# Refining an antibody against a minor capsid protein

The antibody Fv covered a surface made of the target's N-terminal segment and neighbouring strands, where hydrophobic patches lay among basic side chains. The target was a minor capsid protein from Lactobacillales.

Target: MVYYHLPPIRVFPHSIIYRQKTGEEDYQKPEYKDTPISNVCFNLSSTFSRGGNNSSDKAPNASITMFYRYCGELSKFETDNLVVFQGKEYNIVLAKELVLNGESIGWRLEVV

Starting antibody: VH: QVQLQQSGPRLVRPSQTLSLTCAISGDSSDIDAYEWSWIRQSPSRGLEWLGRTYLLTSEGNDYAVSVKSRITVNPDTSRNQFTLQLNSVTPEDTALYYCARLLSPENDLSFDYWGQGTLVTVSS VL: QSALTQPASVSGSPGQSITISCTGTSSDIGDGDSVSWYQQHPDKAPKVLLYDVDERPSGVSSRFSGSKSGNTASLTISGLQAEDQADYHCSSLASGARWVFGGGTKLTVL

In silico complex, binder last:
Amino acid sequence: MVYYHLPPIRVFPHSIIYRQKTGEEDYQKPEYKDTPISNVCFNLSSTFSRGGNNSSDKAPNASITMFYRYCGELSKFETDNLVVFQGKEYNIVLAKELVLNGESIGWRLEVV
Amino acid sequence: QVQLQQSGPRLVRPSQTLSLTCAISGDSSDIDAYEWSWIRQSPSRGLEWLGRTYLLTSEGNDYAVSVKSRITVNPDTSRNQFTLQLNSVTPEDTALYYCARLLSPENDLSFDYWGQGTLVTVSS
Amino acid sequence: QSALTQPASVSGSPGQSITISCTGTSSDIGDGDSVSWYQQHPDKAPKVLLYDVDERPSGVSSRFSGSKSGNTASLTISGLQAEDQADYHCSSLASGARWVFGGGTKLTVL
Repeated sequence: MVYYHLPPIRVFPHSIIYRQKTGEEDYQKPEYKDTPISNVCFNLSSTFSRGGNNSSDKAPNASITMFYRYCGELSKFETDNLVVFQGKEYNIVLAKELVLNGESIGWRLEVV
Repeated sequence: QVQLQQSGPRLVRPSQTLSLTCAISGDSSDIDAYEWSWIRQSPSRGLEWLGRTYLLTSEGNDYAVSVKSRITVNPDTSRNQFTLQLNSVTPEDTALYYCARLLSPENDLSFDYWGQGTLVTVSS
Repeated sequence: QSALTQPASVSGSPGQSITISCTGTSSDIGDGDSVSWYQQHPDKAPKVLLYDVDERPSGVSSRFSGSKSGNTASLTISGLQAEDQADYHCSSLASGARWVFGGGTKLTVL
């Protein structure tokens, strides 16, 4: 097992729910699988939150950084799925796996 | 490969704020994991560590005791950069300022990438 | 003054070995294995030579070696070469997770 010096756990005080559409509903009622994830870093974009001039409203509102060491094992994230933070749903628009020295160590999501 | 590019004014008057920026470029897939520091160098004091940040948030910040009351390091995740602000400067703050990355795989703690350095003179 | 004490200068002839010491308190250097050494040529940023007392990054010559006993770390350069003429700095992660440096040593190759 390879150990990395990561940001201290106090940087990761937040919790989210990862909501996955299962897609098995035949009567047009989508089913979801909700996975709670603790010890994440949820950051609101300060540049975006200042109300840009006629800018696209699809720019990311926030980013979420997660490391396996703090969150535990994580499933692969997909852009058709959702994140719930403090009761608000966000659409995932980018899911990037974090790699350090060839090893997957976590995920970064950008959400709207 | 990572590159650290520094910018900021080279002359600051006493009692003002010294401000420098370190922009990080190169492979960004793992940048959120690294620790970033400001280190300065003068003939009389040698190298002096000033403080650290993480690009995610300043919640992980720590500073050297000698400057803790005057220093702020601000990460900017959206632009992959971090800034140094040192308030109430005196001529004793004249130095060559570096930003640096802490290499930390497998507990291998060393500063492996350094910016080019910015000589800041504090003078009337 | 600097938390870690290094000699201000050392000198040696090509082919010889030299040693640079780095000494501090137990809280600054003695309790850990996080000692690192940096080489700095004129007008250049420091470059890491050793970390964790005695580990070499890829690309650093085996002529550079390190050790630590109690509160003193040492950098040894064997087979001294003209390009080794530079400033050398030691560093340690002190208690309280603060980095400390030595005052630096100027190596002259005669």

All structures, gains, losses and ties here were computed, not measured. Residues are numbered sequentially along each chain, without an antibody numbering scheme. Each mutant was built on the working design, the best so far, and only improvements were carried forward.

## Mutant 1

Heavy-chain S28Q+Y54N was predicted to engage the target less strongly than the starting design. S28 had only grazed target K96, while Y54 had rested against target P7 and P8. No reliable pose emerged, but asparagine plausibly could not replace an aromatic ring against prolines.

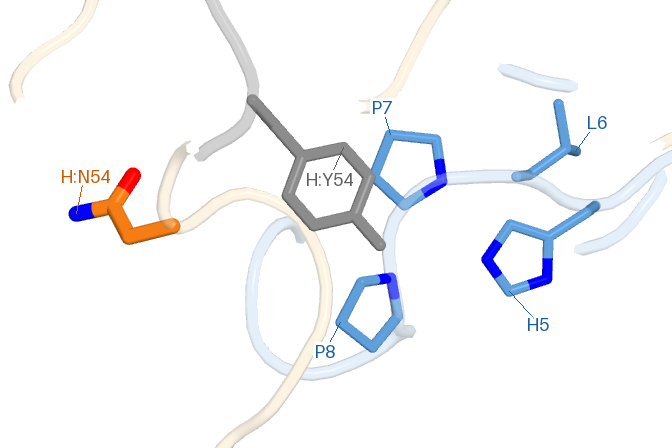
Heavy-chain Y54N is overlaid on the earlier pose near target P7 and P8, with the old side chain gray, the new orange and target residues blue. Here and below, any dashes link polar atoms that lie close in one sampled model; a bond that most other predictions lack is treated as absent in the text.

## Mutant 2

Heavy-chain E59I+S104D was modelled as binding less tightly than the working design. The E59 backbone had hydrogen-bonded to target R10, and S104 had used both backbone and side chain to bond to target H5. The mutant's placement was uncertain, leaving the cause unresolved.

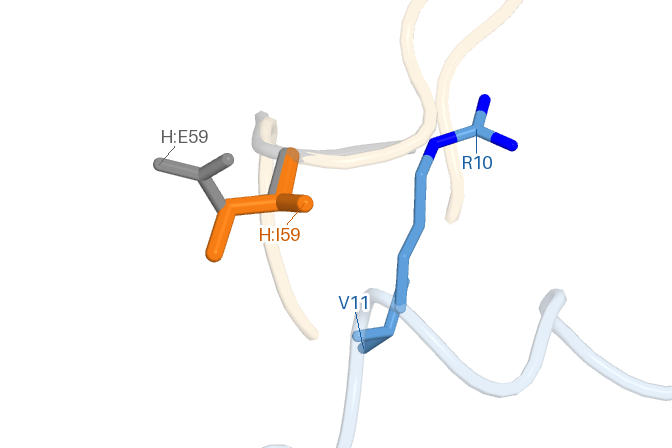
Heavy-chain E59I is overlaid on the earlier pose beside target R10 and V11.

## Mutant 3

Heavy-chain E35H+Y54V came out worse than the working design in the prediction. E35 had hydrogen-bonded to target H5, and Y54 had covered the target's proline pair. The new contacts were uncertain, though a second setback on removing Y54 suggested that its ring mattered.

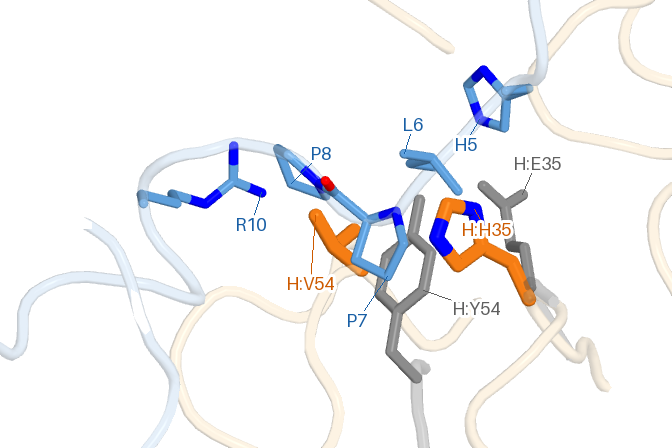
Heavy-chain E35H+Y54V is overlaid on the earlier pose near target H5, P7 and P8.

## Mutant 4

Heavy-chain N107I+L109T had a looser predicted hold than the working design. N107 had brushed target Y3, and L109 had leaned on target H5. The smaller threonine may have covered that histidine less well, although no dependable pose showed this.

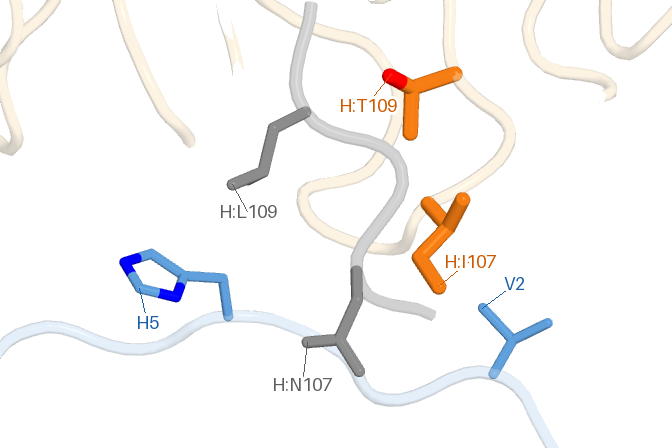
Heavy-chain N107I+L109T appears with target V2 and H5.

## Mutant 5

With heavy-chain L56I+E106S, binding was expected to increase, and both mutations entered the working design. I56 kept leucine's contacts with target V11, F12 and T65 and its backbone hydrogen bond to target N43, while adding target C41. S106 gave up a backbone bond to target Y3, making only glancing contacts.

Elsewhere, heavy-chain T57 gained packing against target C41, and heavy-chain P105 against target L100. Isoleucine's branching may have fitted the hydrophobic patch better, but neither mutation was tested alone.

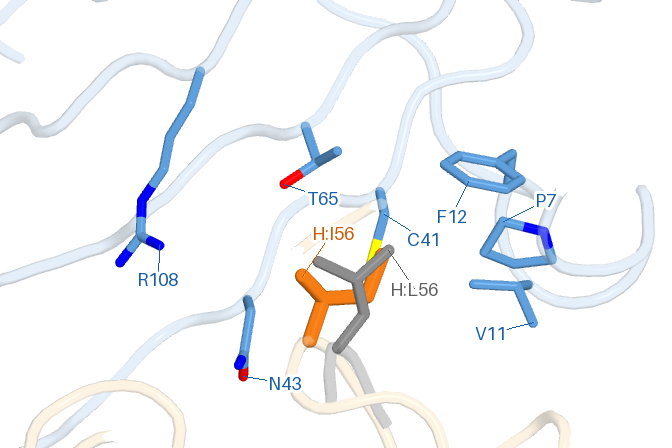
Heavy-chain L56I appears among target V11, F12, C41 and T65.

## Mutant 6

Heavy-chain D32Y+S106D was predicted to engage the target about as strongly as the working design, and was not kept. D32 had formed a hydrogen bond to target T65 and a salt bridge with target R108. Y32 instead lay against target L98 and R108 and hydrogen-bonded to the arginine, perhaps trading charge pairing for buried surface. D106 only skimmed target Y4, and heavy-chain N107 lost its packing against target Y3.

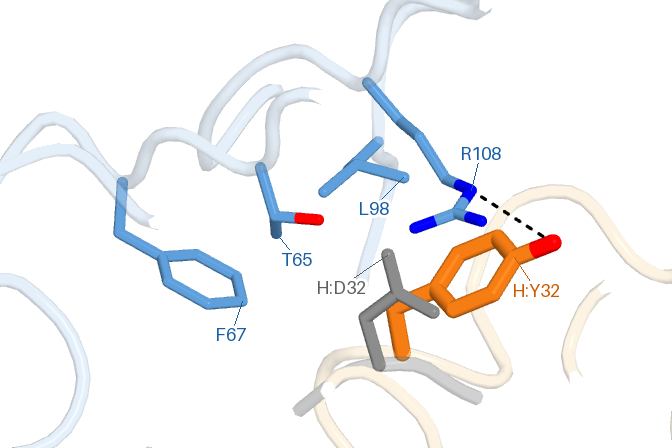
Heavy-chain D32Y appears with target T65, L98 and R108.

## Mutant 7

Heavy-chain S28W+D32H was computed to bind less tightly than the working design. S28 had scarcely reached target K96, whereas D32 had paired with target R108. The mutant could not be placed reliably, but histidine lacks the negative charge for that salt bridge, and tryptophan may have been too bulky.

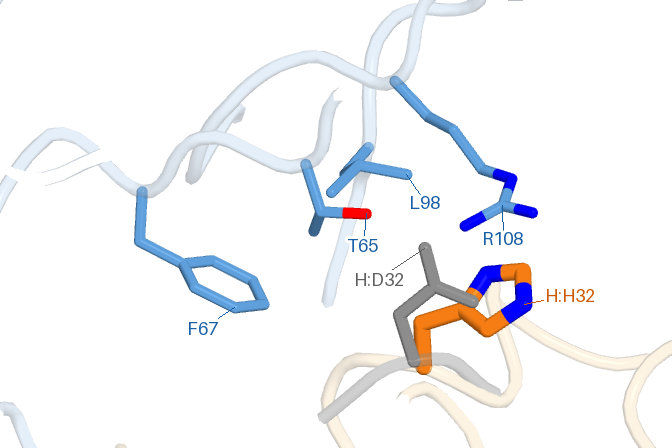
Heavy-chain D32H appears with target T65, F67 and R108.

## Mutant 8

Heavy-chain D30N+D32E fared better in the prediction and became the working design. D30 had rested on target L100, whereas N30 hydrogen-bonded to the backbone of target V99. E32 left target T65, formed salt bridges with both target K96 and R108, and lay against target L98 and R108. Heavy-chain S28 gained a backbone bond to target K96, and heavy-chain framework residue T77 met target R108.

Glutamate's extra methylene probably brought both charges within reach, while asparagine, unlike aspartate, can donate a side-chain hydrogen bond. Either could have contributed.

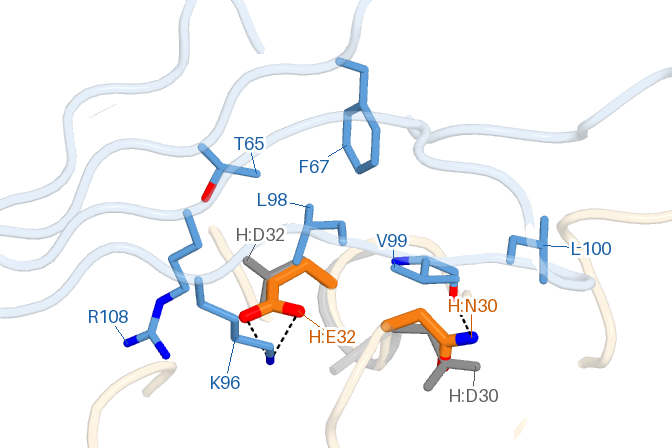
Heavy-chain D30N+D32E appears with target K96, L98, V99 and R108.

## Mutant 9

Heavy-chain G60K+S104P+P105V loosened the modelled hold relative to the working design. K60 retained the backbone bond to target R10 and added packing against target R10 and V11. P104 kept its backbone bond to target H5 but lost the packing there, and position 105 moved from target L100 to V2. Proline's rigidity, or lysine's charge beside an arginine, may have outweighed the new contacts.

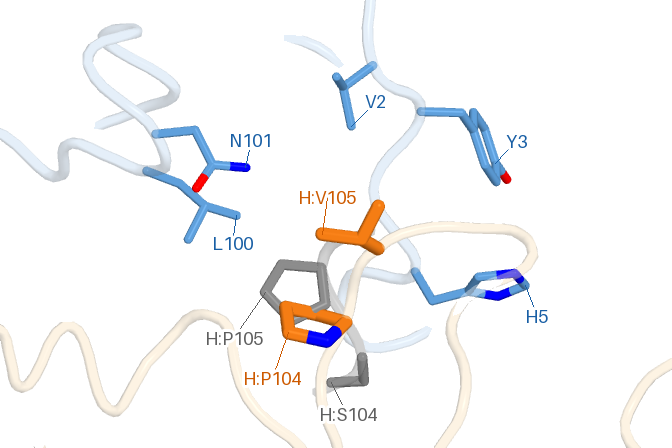
Heavy-chain S104P+P105V appears near target V2, H5 and L100, with the old binder overlaid on the new pose.

## Mutant 10

With heavy-chain Y54W+I56Q, binding was expected to fall far below the working design's. Y54 had covered target P7 and P8, and I56 the patch around target V11, F12 and C41. No trustworthy pose emerged, so crowding by tryptophan and a polar amide in a hydrophobic site remained conjectures.

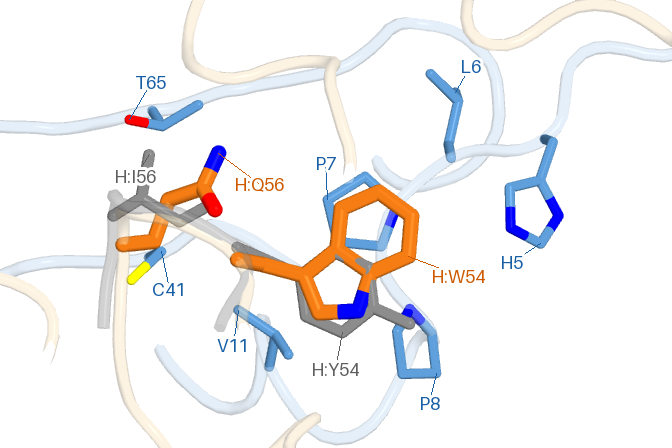
Heavy-chain Y54W+I56Q appears with target P7, P8, V11 and C41.

## Mutant 11

Heavy-chain S28G+G60S was predicted to engage the target far less strongly than the working design. Backbone hydrogen bonds from position 28 to target K96 and from position 60 to target R10 both faded to marginal contacts. Glycine permits unusual backbone angles, so adding or removing it may have reshaped these loops.

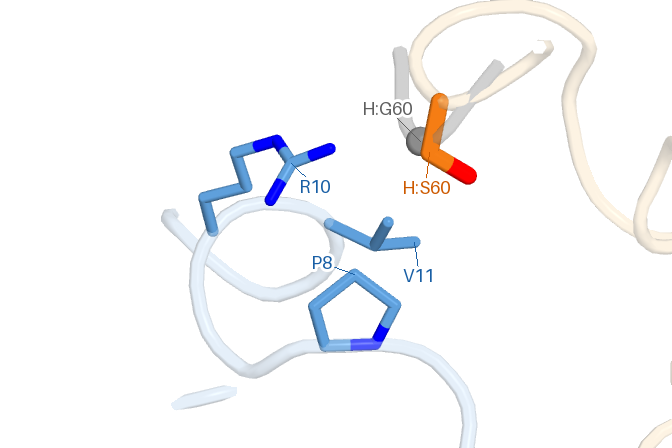
Heavy-chain G60S appears beside target P8, R10 and V11.

## Mutant 12

Heavy-chain N30Y+N61R was modelled as binding much less tightly than the working design. N30 had bonded to the backbone of target V99, while N61 had no lasting target contact. The new geometry was unresolved, but tyrosine probably could not reproduce the compact amide's bond.

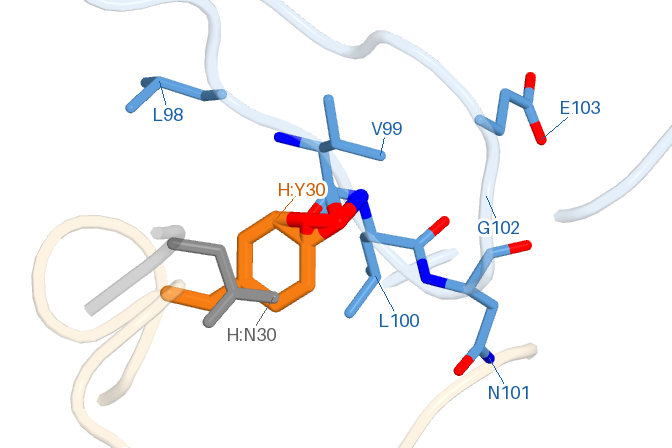
Heavy-chain N30Y appears near target L98, V99 and L100.

## Mutant 13

Heavy-chain S28T+P105V with light-chain S95D improved on the working design in the prediction, and all three were kept. T28 preserved the backbone bond to target K96. V105 settled against target V2 and Y4, where proline had instead contacted target L100. Light-chain position 95 made no stable target contact before or after.

Heavy-chain S106 gained hydrogen bonds to target Y3 and H5, and heavy-chain N30 gained packing against target L100, although heavy-chain L109 lost its packing against target H5. Valine may have helped CDR-H3 align with the target's N-terminus, but its presence in mutant 9 showed that the accompanying mutations mattered.

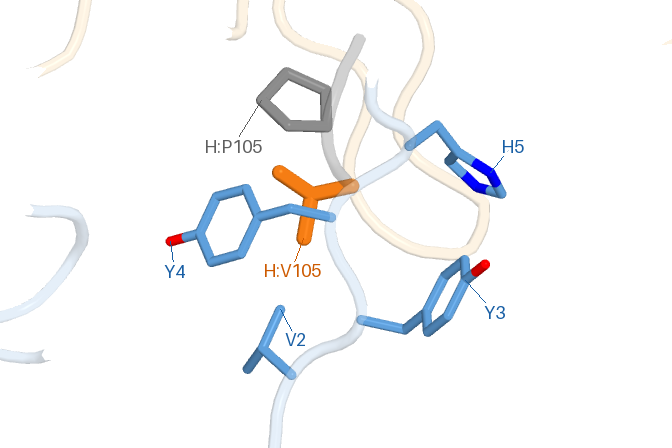
Heavy-chain P105V appears near target V2 and Y4, with the old binder overlaid on the new pose.

## Mutant 14

Heavy-chain S29D+I31E had a far looser computed hold than the working design. S29 had bonded twice to the backbone of target V99, while I31 had merely brushed target K96. No pose was convincing, but the added acids may have disturbed CDR-H1 and its backbone pairing.

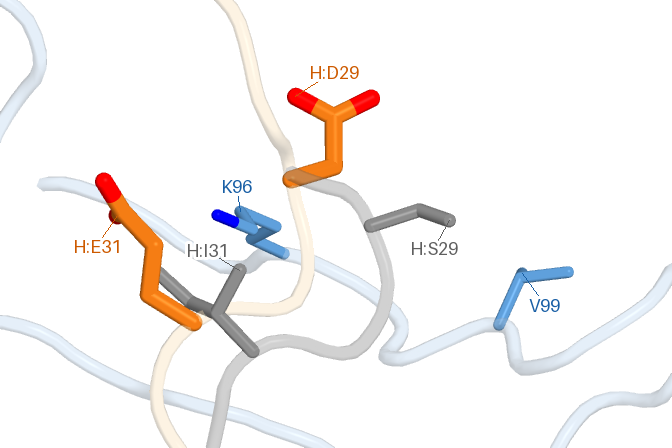
Heavy-chain S29D+I31E appears with target K96 and V99.

## Mutant 15

With heavy-chain Y34D and light-chain W99V, binding was expected to drop sharply from the working design's. D34 lost tyrosine's contact with target L100. Heavy-chain S29 also lost its backbone pairing with target V99, and heavy-chain V105 its packing against target V2 and Y4. Neither light-chain residue steadily touched the target, so tryptophan may have supported the loops indirectly.

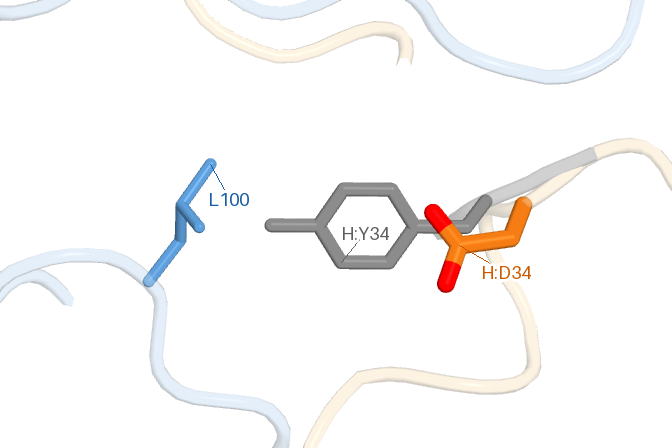
Heavy-chain Y34D appears beside target L100.

## Mutant 16

Heavy-chain S104Y+S106I was predicted to engage the target far less strongly than the working design. Y104 preserved the backbone bond and packing with target H5. I106 lay against target V2 but lost all of serine's hydrogen bonds to target Y3 and H5, a likely cause that this pair could not isolate.

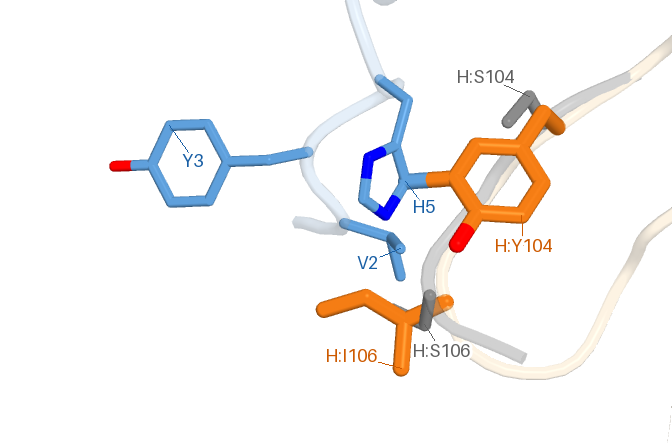
Heavy-chain S104Y+S106I appears with target V2, Y3 and H5.

## The final design and its lessons

Mutant 13 was the best overall, with far stronger predicted binding than the start and a confidently modelled interface. It carried heavy-chain S28T+D30N+D32E+L56I+P105V+E106S and light-chain S95D.

Final antibody: VH: QVQLQQSGPRLVRPSQTLSLTCAISGDTSNIEAYEWSWIRQSPSRGLEWLGRTYLITSEGNDYAVSVKSRITVNPDTSRNQFTLQLNSVTPEDTALYYCARLLSVSNDLSFDYWGQGTLVTVSS VL: QSALTQPASVSGSPGQSITISCTGTSSDIGDGDSVSWYQQHPDKAPKVLLYDVDERPSGVSSRFSGSKSGNTASLTISGLQAEDQADYHCSSLADGARWVFGGGTKLTVL

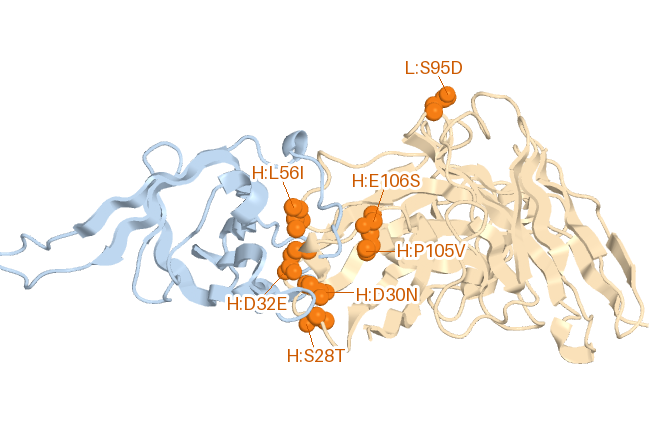
The final complex shows the target in pale blue and the binder in pale orange, with side chains that differ from the start as orange spheres.

The predictions favored an interface carried by the heavy chain, although mutations always came in groups, so individual preferences remained inferences. In CDR-H1, they favored compact polar residues at 28 to 30 bonding to target K96 and V99, glutamate at 32 bridging target K96 and R108, and tyrosine at 34 against target L100. In CDR-H2, they favored tyrosine at 54 on the target's prolines and a branched hydrophobic residue at 56. In CDR-H3, they favored serines at 104 and 106 bonding to the target's N-terminal backbone, with valine between them.

The predictions argued against combinations that replaced heavy-chain Y34, Y54 or G60, made position 56 polar, put bulky groups at 30 or 106, or added acids at 29 and 31, even with a target lysine nearby.